The target is the Retrovirus-related Pol polyprotein from transposon TNT 1-94, from Pentapetalae; the sequence may be one domain of it.

Target sequence: MRQKHQGSTKVKRAQLQALRREFELLTMKEGEKVDIFLGRALSMVNKMKSNGENMEQSMVVSKILRSLTSKYNYIVCSIEESNDLSSLTLDELHGSLLVHEQRMQEQSVEEQVLKISQDESLGQGRG

Starting binder, a 63-residue minibinder: MTEEEKEEILAHLARHRISLNIFILEYMDDPDASEDDEEEFYKAQDEADKLREEIEKLLEEDQ

The two are predicted to dock like this:
């Protein structure tokens, strides 16, 4: 004899509404790495789909692009100009963001080294 | 454990999470996927997330 779980449909709808709210508020945090942010975002997407949400990959890609910190504005524009977002895969997006993240890390280190070298000079005393 | 070793472990955990999540997302788009398989994969995702969070907490305590 099979027993239906009473209330399971109501529970799934309540969970989905809470997840939709969290997903709308989802943003990349200051200093957060790409892999951490994408992991959080994709976990929410999969939970929403498990609760009945019909979400296309292009909607997920768009949300991710809108949710990145402003440090990614240039790469976001570049991705949107060079790709058809309806056909961009999550693997392709992930790879592009990782490359950009690595470049920002390398550039930041170079700038810090230059600032240290420039600060080595002391003010000239008279004399 | 050095901070570089901790960061490497965290990077592996994060990368595996993305790979698992993409696989589950693509599997669930398959019309032949069974409801039993779907429930099992979502449960596995939840359990993997909980284990990852435990490991992250242990790494934070190892200071």
């Amino acid at each position: 004899m099979r027993q239906k779980h009473q209330g399971s449909t109501k529970v799934k709808r309540a969970q989905l509404q809470a997840l939709r709210r969290e997903f709308e508020l989802l943003t990349m945090k200051e200093g957060e790495k790409v892999d951490i942010f994408l992991g959080r975002a994709l976990s929410m997407v999969n939970k929403m789909k498990s609760n009945g949400e019909n979400m296309e990959q292009s909607m997920v890609v768009s949300k991710i692009l809108r949710s990145l910190t402003s440090k990614y504005n240039y790469i976001v524009c570049s991705i949107e100009e060079s790709n058809d977002l309806s056909s961009l895969t999550l693997d392709e997006l992930h790879g592009s963001l990782l490359v950009h993240e690595q470049r920002m890390q390398e550039q930041s280190v170079e700038e810090q080294v230059l600032k240290i070298s420039q600060d080595e000079s002391l003010g000239q005393g008279r004399g | 454990m050095t901070e570089e070793e901790k960061e490497e472990i965290l990077a592996h955990l994060a990368r595996h999470r993305i790979s698992l999540n993409i696989f589950i997302l693509e599997y669930m788009d398959d019309p032949d996927a069974s409801e039993d398989d779907e429930e099992e994969f979502y449960k596995a995702q939840d359990e993997a997330d909980k284990l990852r969070e435990e490991i992250e907490k242990l790494l934070e305590e190892d200071q």

Both the structures and the binding outcomes described here were computed from predicted interfaces, and none has been measured.

## Round 1: D29N

The first mutation replaced D29, on the binder's helix 1, with asparagine. The predicted interface of D29N was likely worse than that of the template, the starting design. D29 had formed a salt bridge with the target's K49. N29 still reached K49, but through a hydrogen bond alone, and the binder's Q45 picked up a hydrogen bond to S43. The probable reason is charge: a neutral amide gives up the attraction between an acid and a lysine, and the new contact at Q45 did not make up for it. D29 stayed.

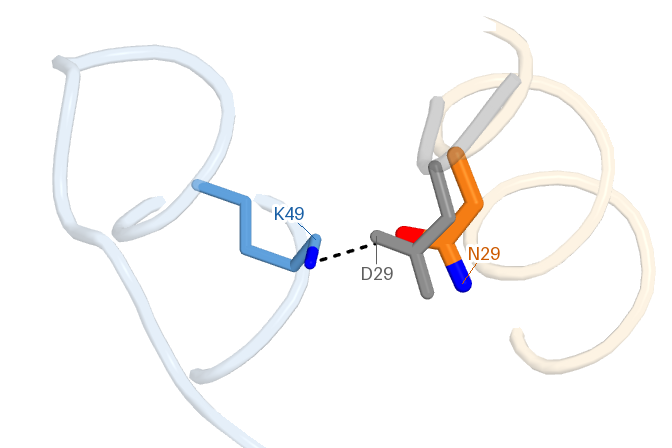
Close-up of D29N with the target's K49; in this and the later close-ups the old side chain is gray, the new one orange and the target's residues blue. These views use one predicted model apiece and draw its polar contacts as dashes; some don't hold up in repeat predictions, and the text doesn't count them.

## Round 2: I22Y

I22, also on helix 1, was changed to tyrosine. Versus the template, the I22Y variant was probably the weaker binder, by a large margin. The isoleucine had sat against L42, L90 and D91 of the target. The tyrosine was not placed with any confidence, so its own contacts can't be read. Size is a plausible culprit, since tyrosine is much bulkier than isoleucine and also brings a polar hydroxyl to a spot that had held a purely apolar side chain. The template kept I22.

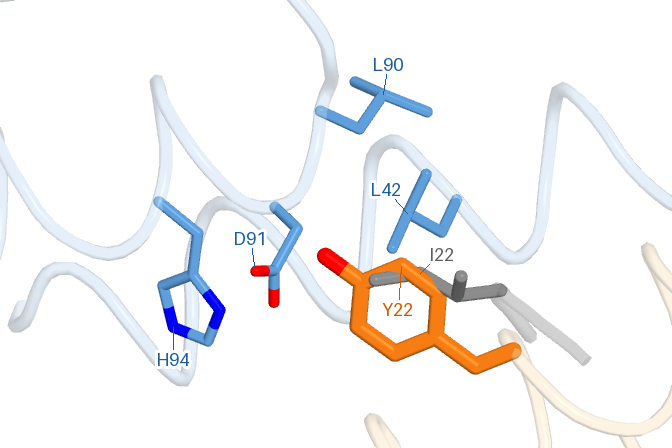
Close-up of I22Y with the target's L42, L90, D91 and H94.

## Round 3: E7N

This round moved to the early part of helix 1, where E7 became asparagine. Of the two, the template was predicted to be the better binder, and by a wide margin. Yet E7 had made no lasting contact with the target, and the modelled position of N7 was too uncertain to interpret. The mutation removed a negative charge, but nothing in the contacts shows why that should matter so much. The result is best left unexplained, and E7 was retained.

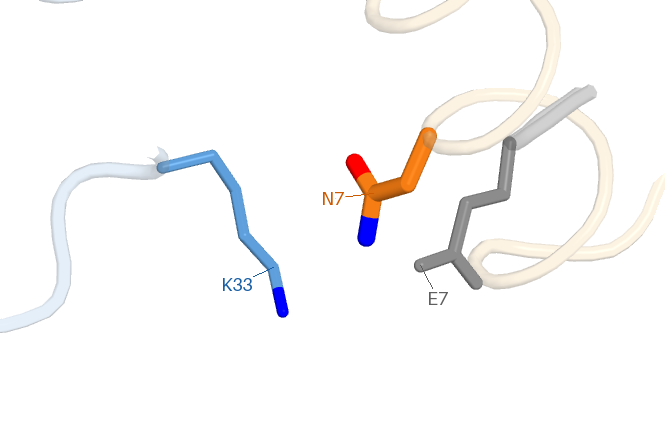
Close-up of E7N with the target's K33.

## Round 4: I24A

I24, on helix 1, was cut back to alanine. The predicted interface was likely far worse than the template's. I24 had rested against N46 of the target, while the model offered no reliable placement for A24. Alanine keeps the apolar character but loses most of the side chain's bulk, so lost contact area is a reasonable inference. The isoleucine stayed in the template.

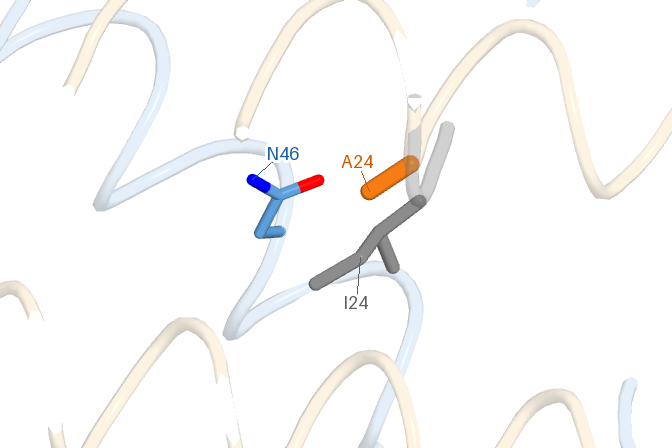
Close-up of I24A with the target's N46.

## Round 5: Q45Y

The next mutation fell on helix 2, where Q45 was replaced by tyrosine. Versus the template, the Q45Y variant was probably the weaker binder. Q45 had hydrogen-bonded to the target's N46. No trustworthy arrangement was predicted for Y45, so whether that bond had any replacement is unclear. Tyrosine is considerably larger than glutamine, and the extra bulk may have been hard to accommodate here. Q45 was kept.

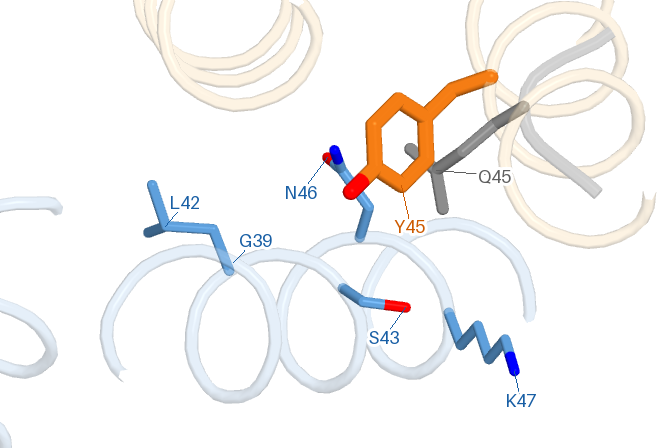
Close-up of Q45Y with the target's G39, L42, S43, N46 and K47.

## Round 6: R17K

R17, on helix 1, was exchanged for lysine, which carries the same positive charge. Of the two, the better predicted binder was the template. The arginine side chain had hydrogen-bonded to the backbone of the target's G39 and lain against the same residue. K17 had no dependable modelled position, so those contacts could not be confirmed for it. Since the charge was conserved, charge alone probably does not account for what the arginine was doing. The template held on to R17.

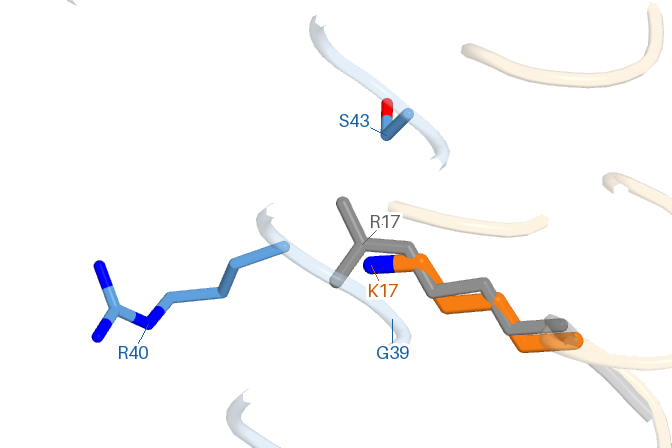
Close-up of R17K with the target's G39, R40 and S43.

## Round 7: E26N

E26, on helix 1, was changed to asparagine. The predicted interface was likely better than that of the template, so E26N was carried forward. E26 had been an acid sitting near another acid, the target's D91. N26 instead hydrogen-bonded to Q57, while R17 and N21 of the binder each gained a hydrogen bond to S43. The likeliest explanation is relief of repulsion: asparagine is polar but uncharged, so it can sit in this neighborhood without setting one negative charge against another.

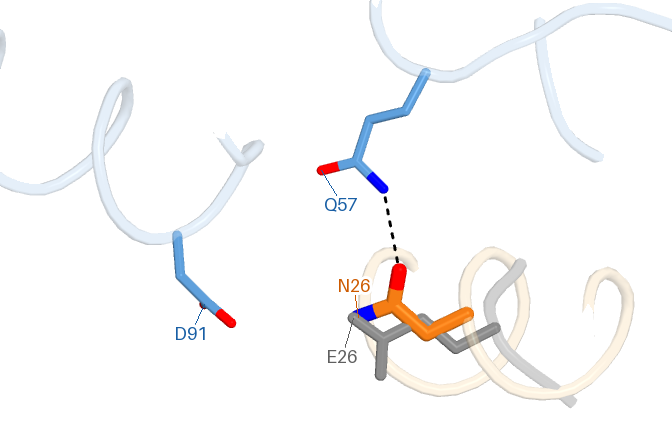
Close-up of E26N with the target's Q57 and D91.

## Round 8: Y42F

With N26 now in the template, Y42 on helix 2 was changed to phenylalanine, which removes only the hydroxyl. Versus the template, the Y42F variant was probably an equally good binder. Y42 had lain against N46 and S50 of the target, and F42 did the same. Elsewhere, M28 came up against K49 and Q45 against S43, with no clear benefit. The ring seems to supply the contact here, and the hydroxyl looks dispensable. Y42 stayed in the template.

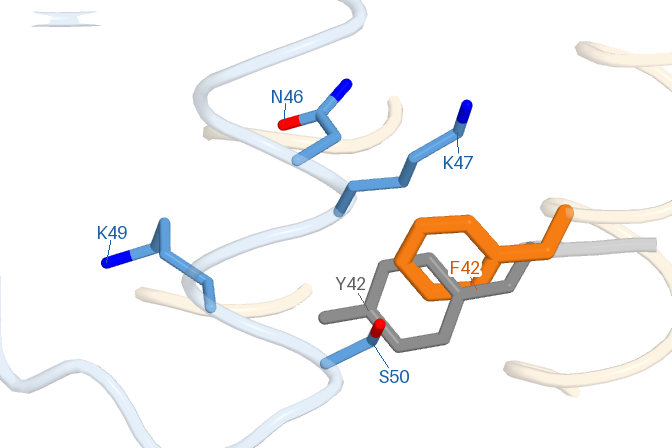
Close-up of Y42F with the target's N46, K47, K49 and S50.

## Round 9: I24K

Helix 1's I24 came up again, this time changed to lysine. Of the two, the template was predicted to be much the better binder. The isoleucine's contact was still with N46, and the lysine had no pose that could be relied on. Alanine had been too small at this position; lysine is long enough but charged. Taken together, the two results suggest that the site calls for a side chain both sizeable and apolar. I24 remained.

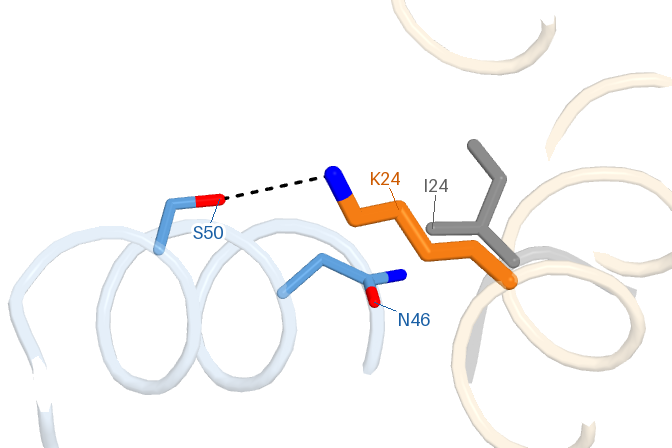
Close-up of I24K with the target's N46 and S50.

## Round 10: L25D

L25, the next residue along helix 1, was changed to aspartate. The predicted interface was likely far worse than the template's. L25 had nestled against the target's L90, one apolar side chain against another. D25 was not confidently positioned. A short, negatively charged group is a poor substitute for leucine beside a leucine, which probably explains the size of the drop. L25 was kept.

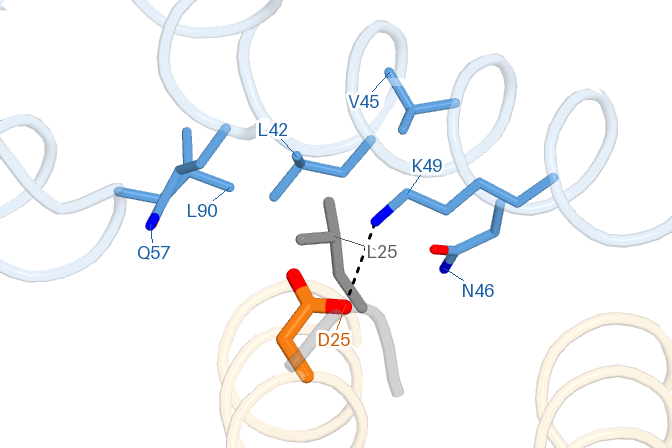
Close-up of L25D with the target's L42, V45, N46, K49, Q57 and L90.

## Round 11: R17S

Position 17 on helix 1 was tested a second time, with serine. Versus the template, the R17S variant was probably the weaker binder, and by a lot. In this template R17 touched G39 and hydrogen-bonded to S43; S17 made no lasting contact with the target. Neighbors shifted too: N21 traded its hydrogen bond to S43 for one to N46, L25 moved from L90 to V45, and D49 gained a bond to S43 as Q45 lost its bond to N46. Serine is probably just too short to replace arginine. R17 stayed.

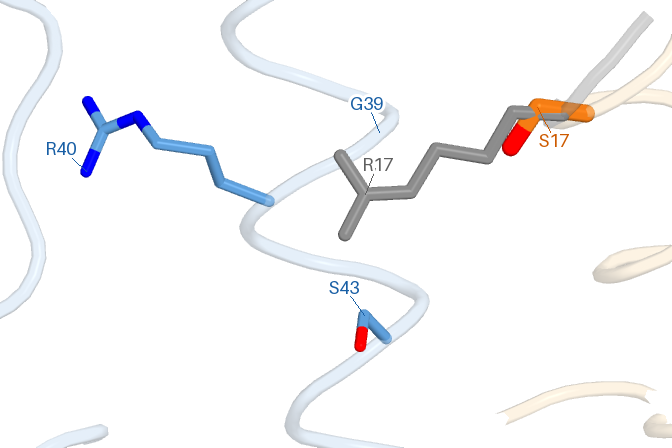
Close-up of R17S with the target's G39, R40 and S43.

## Round 12: I18V

I18, on helix 1, was trimmed to valine. Of the two, the better predicted binder was the variant, and I18V joined E26N in the template. The contacts hardly account for it: I18 had sat against D35, L38 and H94 of the target, and V18 sat against the same three. Valine is slightly smaller and equally apolar, so it may simply fit a little more comfortably, but the contacts alone cannot show that.

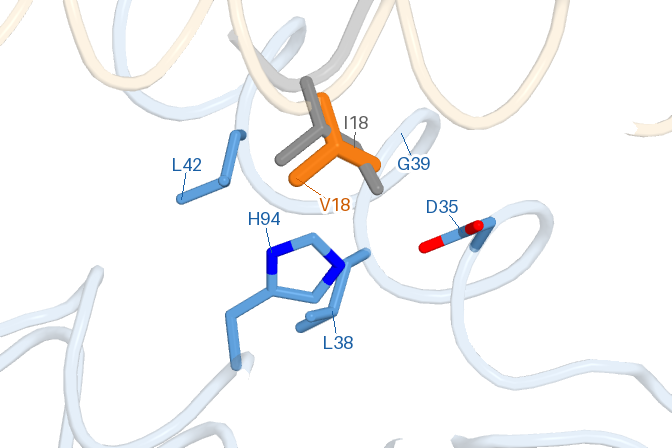
Close-up of I18V with the target's D35, L38, G39, L42 and H94.

## Round 13: A14S

A14, near the start of the contacting stretch of helix 1, was changed to serine. The predicted interface was likely worse than that of the template. Alanine had lain against D35, and serine did too, so the contacts do not separate the two. The added hydroxyl formed no recorded hydrogen bond, and a polar group that gains no partner may carry a small cost. A14 was retained.

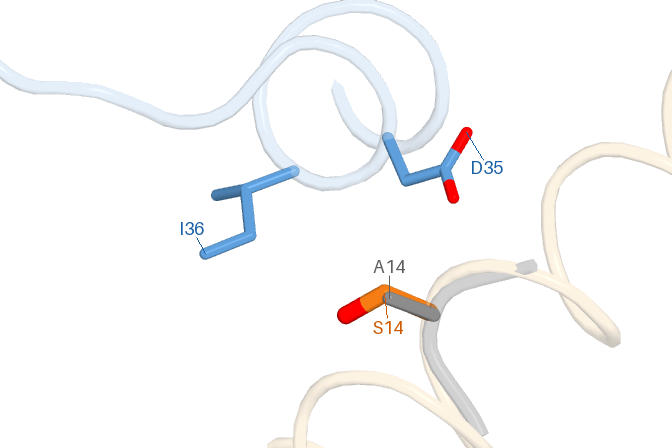
Close-up of A14S with the target's D35 and I36.

## Round 14: Q45H

Q45 on helix 2 was changed to histidine. Versus the template, the Q45H variant was probably an equally good binder. Q45 had touched and hydrogen-bonded to N46; H45 made the same kinds of contact with S43 instead. Around it, N21 lost its side-chain bond to the G39 backbone but gained contact with S43 and a bond to N46, and L25 swapped L90 for L42. One set of polar contacts appears to have replaced another. The template kept Q45.

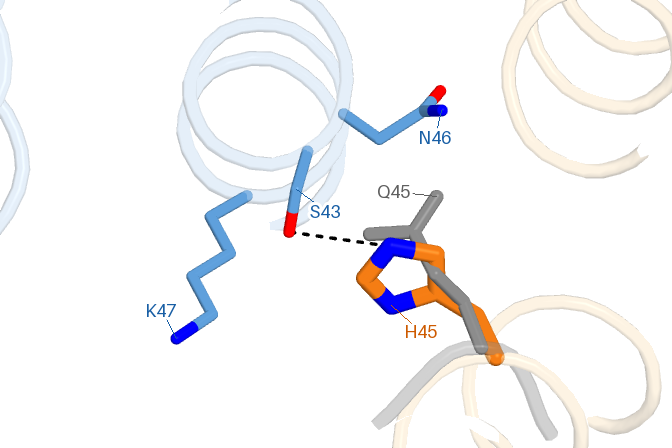
Close-up of Q45H with the target's S43, N46 and K47.

## Round 15: N21L

N21, in the middle of helix 1's contacting stretch, was replaced by leucine. Of the two, the better predicted binder was the variant, by a large margin, and N21L entered the template. N21 had bonded through its side chain to the backbone of G39, bonded through its own backbone to N46, and touched L42. L21 gave up those hydrogen bonds and lay against G39, L42, S43 and N46. R17 now bonded to the G39 backbone, I22 reached H94 and L25 reached L42, while I24 and Y42 lost their listed contacts. A larger apolar surface facing L42 is the likely gain.

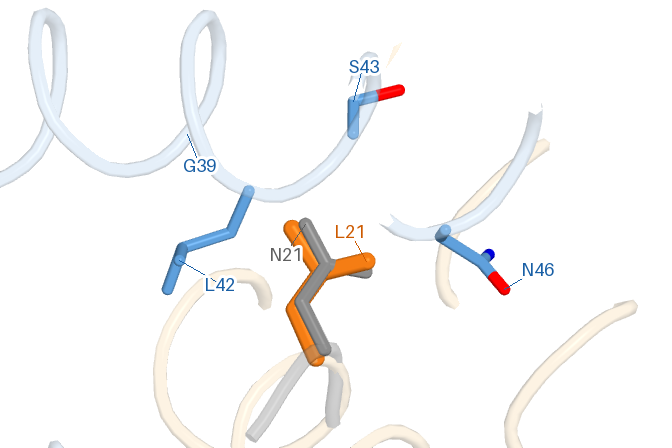
Close-up of N21L with the target's G39, L42, S43 and N46.

## Round 16: R17H

R17 was then changed to histidine. The predicted interface was likely equal to that of the template. R17 had hydrogen-bonded to both the G39 backbone and S43 while resting against G39; H17 kept only the contact with G39. That remaining contact may have been enough in this template, now that L21 covered the same area. R17 stayed in place.

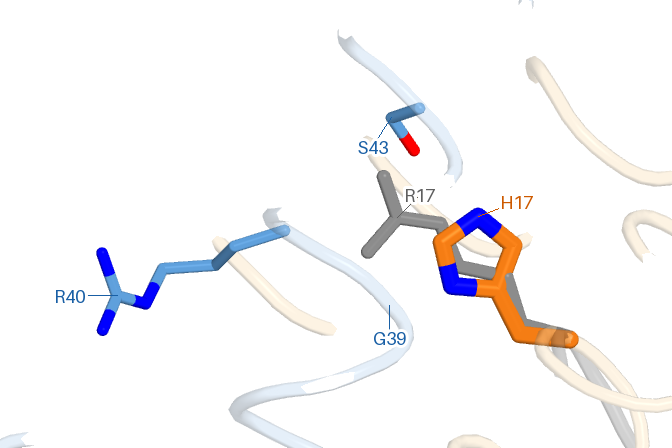
Close-up of R17H with the target's G39, R40 and S43.

## Round 17: A14S

The A14S mutation was tried again, now alongside L21. Versus the template, the variant was probably an equally good binder. A14 had touched D35 and I36; S14 kept D35 only, and L25 lost its contact with L90. The earlier predicted penalty did not reappear, and the contacts do not say why. A14 was kept.

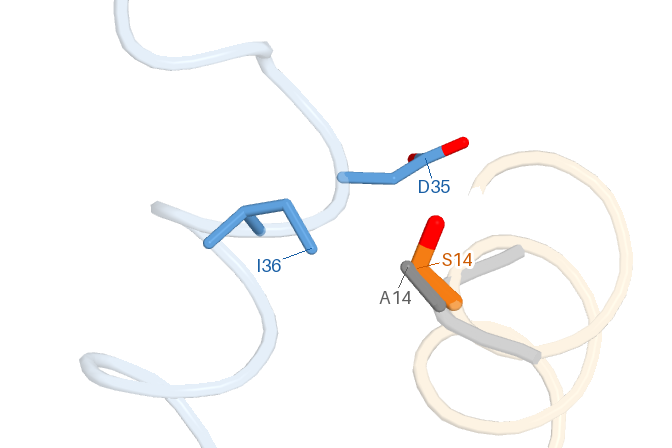
Close-up of A14S with the target's D35 and I36.

## The best design

The best design of the run carried I18V/N21L/E26N, and was predicted to bind far better than the starting design: MTEEEKEEILAHLARHRVSLLIFILNYMDDPDASEDDEEEFYKAQDEADKLREEIEKLLEEDQ

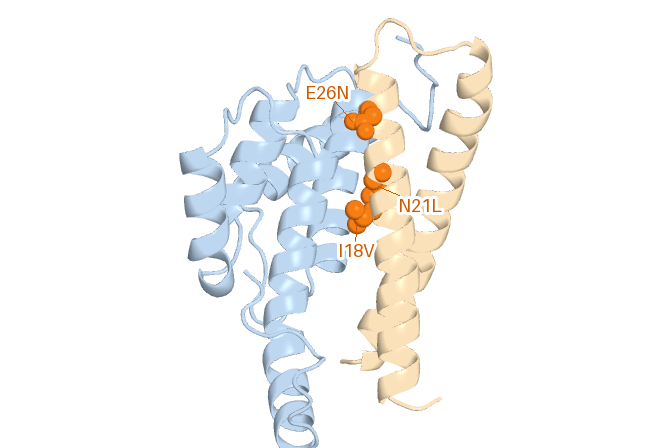
The whole final complex, with the target in pale blue, the binder in pale orange and the side chains that differ from the start as orange spheres.

## What this target wants

The predictions favor a binder whose helix 1 carries most of the interface. Its core should be apolar: valine at 18, leucine at 21, isoleucine at 22 and leucine at 25, set against the target's L38, L42, L90 and H94. Leucine at 21 gave the largest predicted gain. Tyrosine at 22 and aspartate at 25 are to be avoided. Position 24 also favored isoleucine over alanine or lysine, although its contact with N46 was no longer listed in the best design.

Around that core, charge needs matching. An acid at 29 suits K49, whereas at 26, near D91, neutral asparagine was preferred to glutamate. Position 17 favors arginine beside G39 and S43; lysine and serine looked worse, and histidine matched it only once L21 was present. On helix 2, position 45 accepted glutamine or histidine but not tyrosine, and an aromatic ring at 42 sufficed with or without its hydroxyl. Alanine at 14 is the safer choice, since serine's predicted cost depended on the template. E7 is best left alone, for reasons the contacts do not reveal.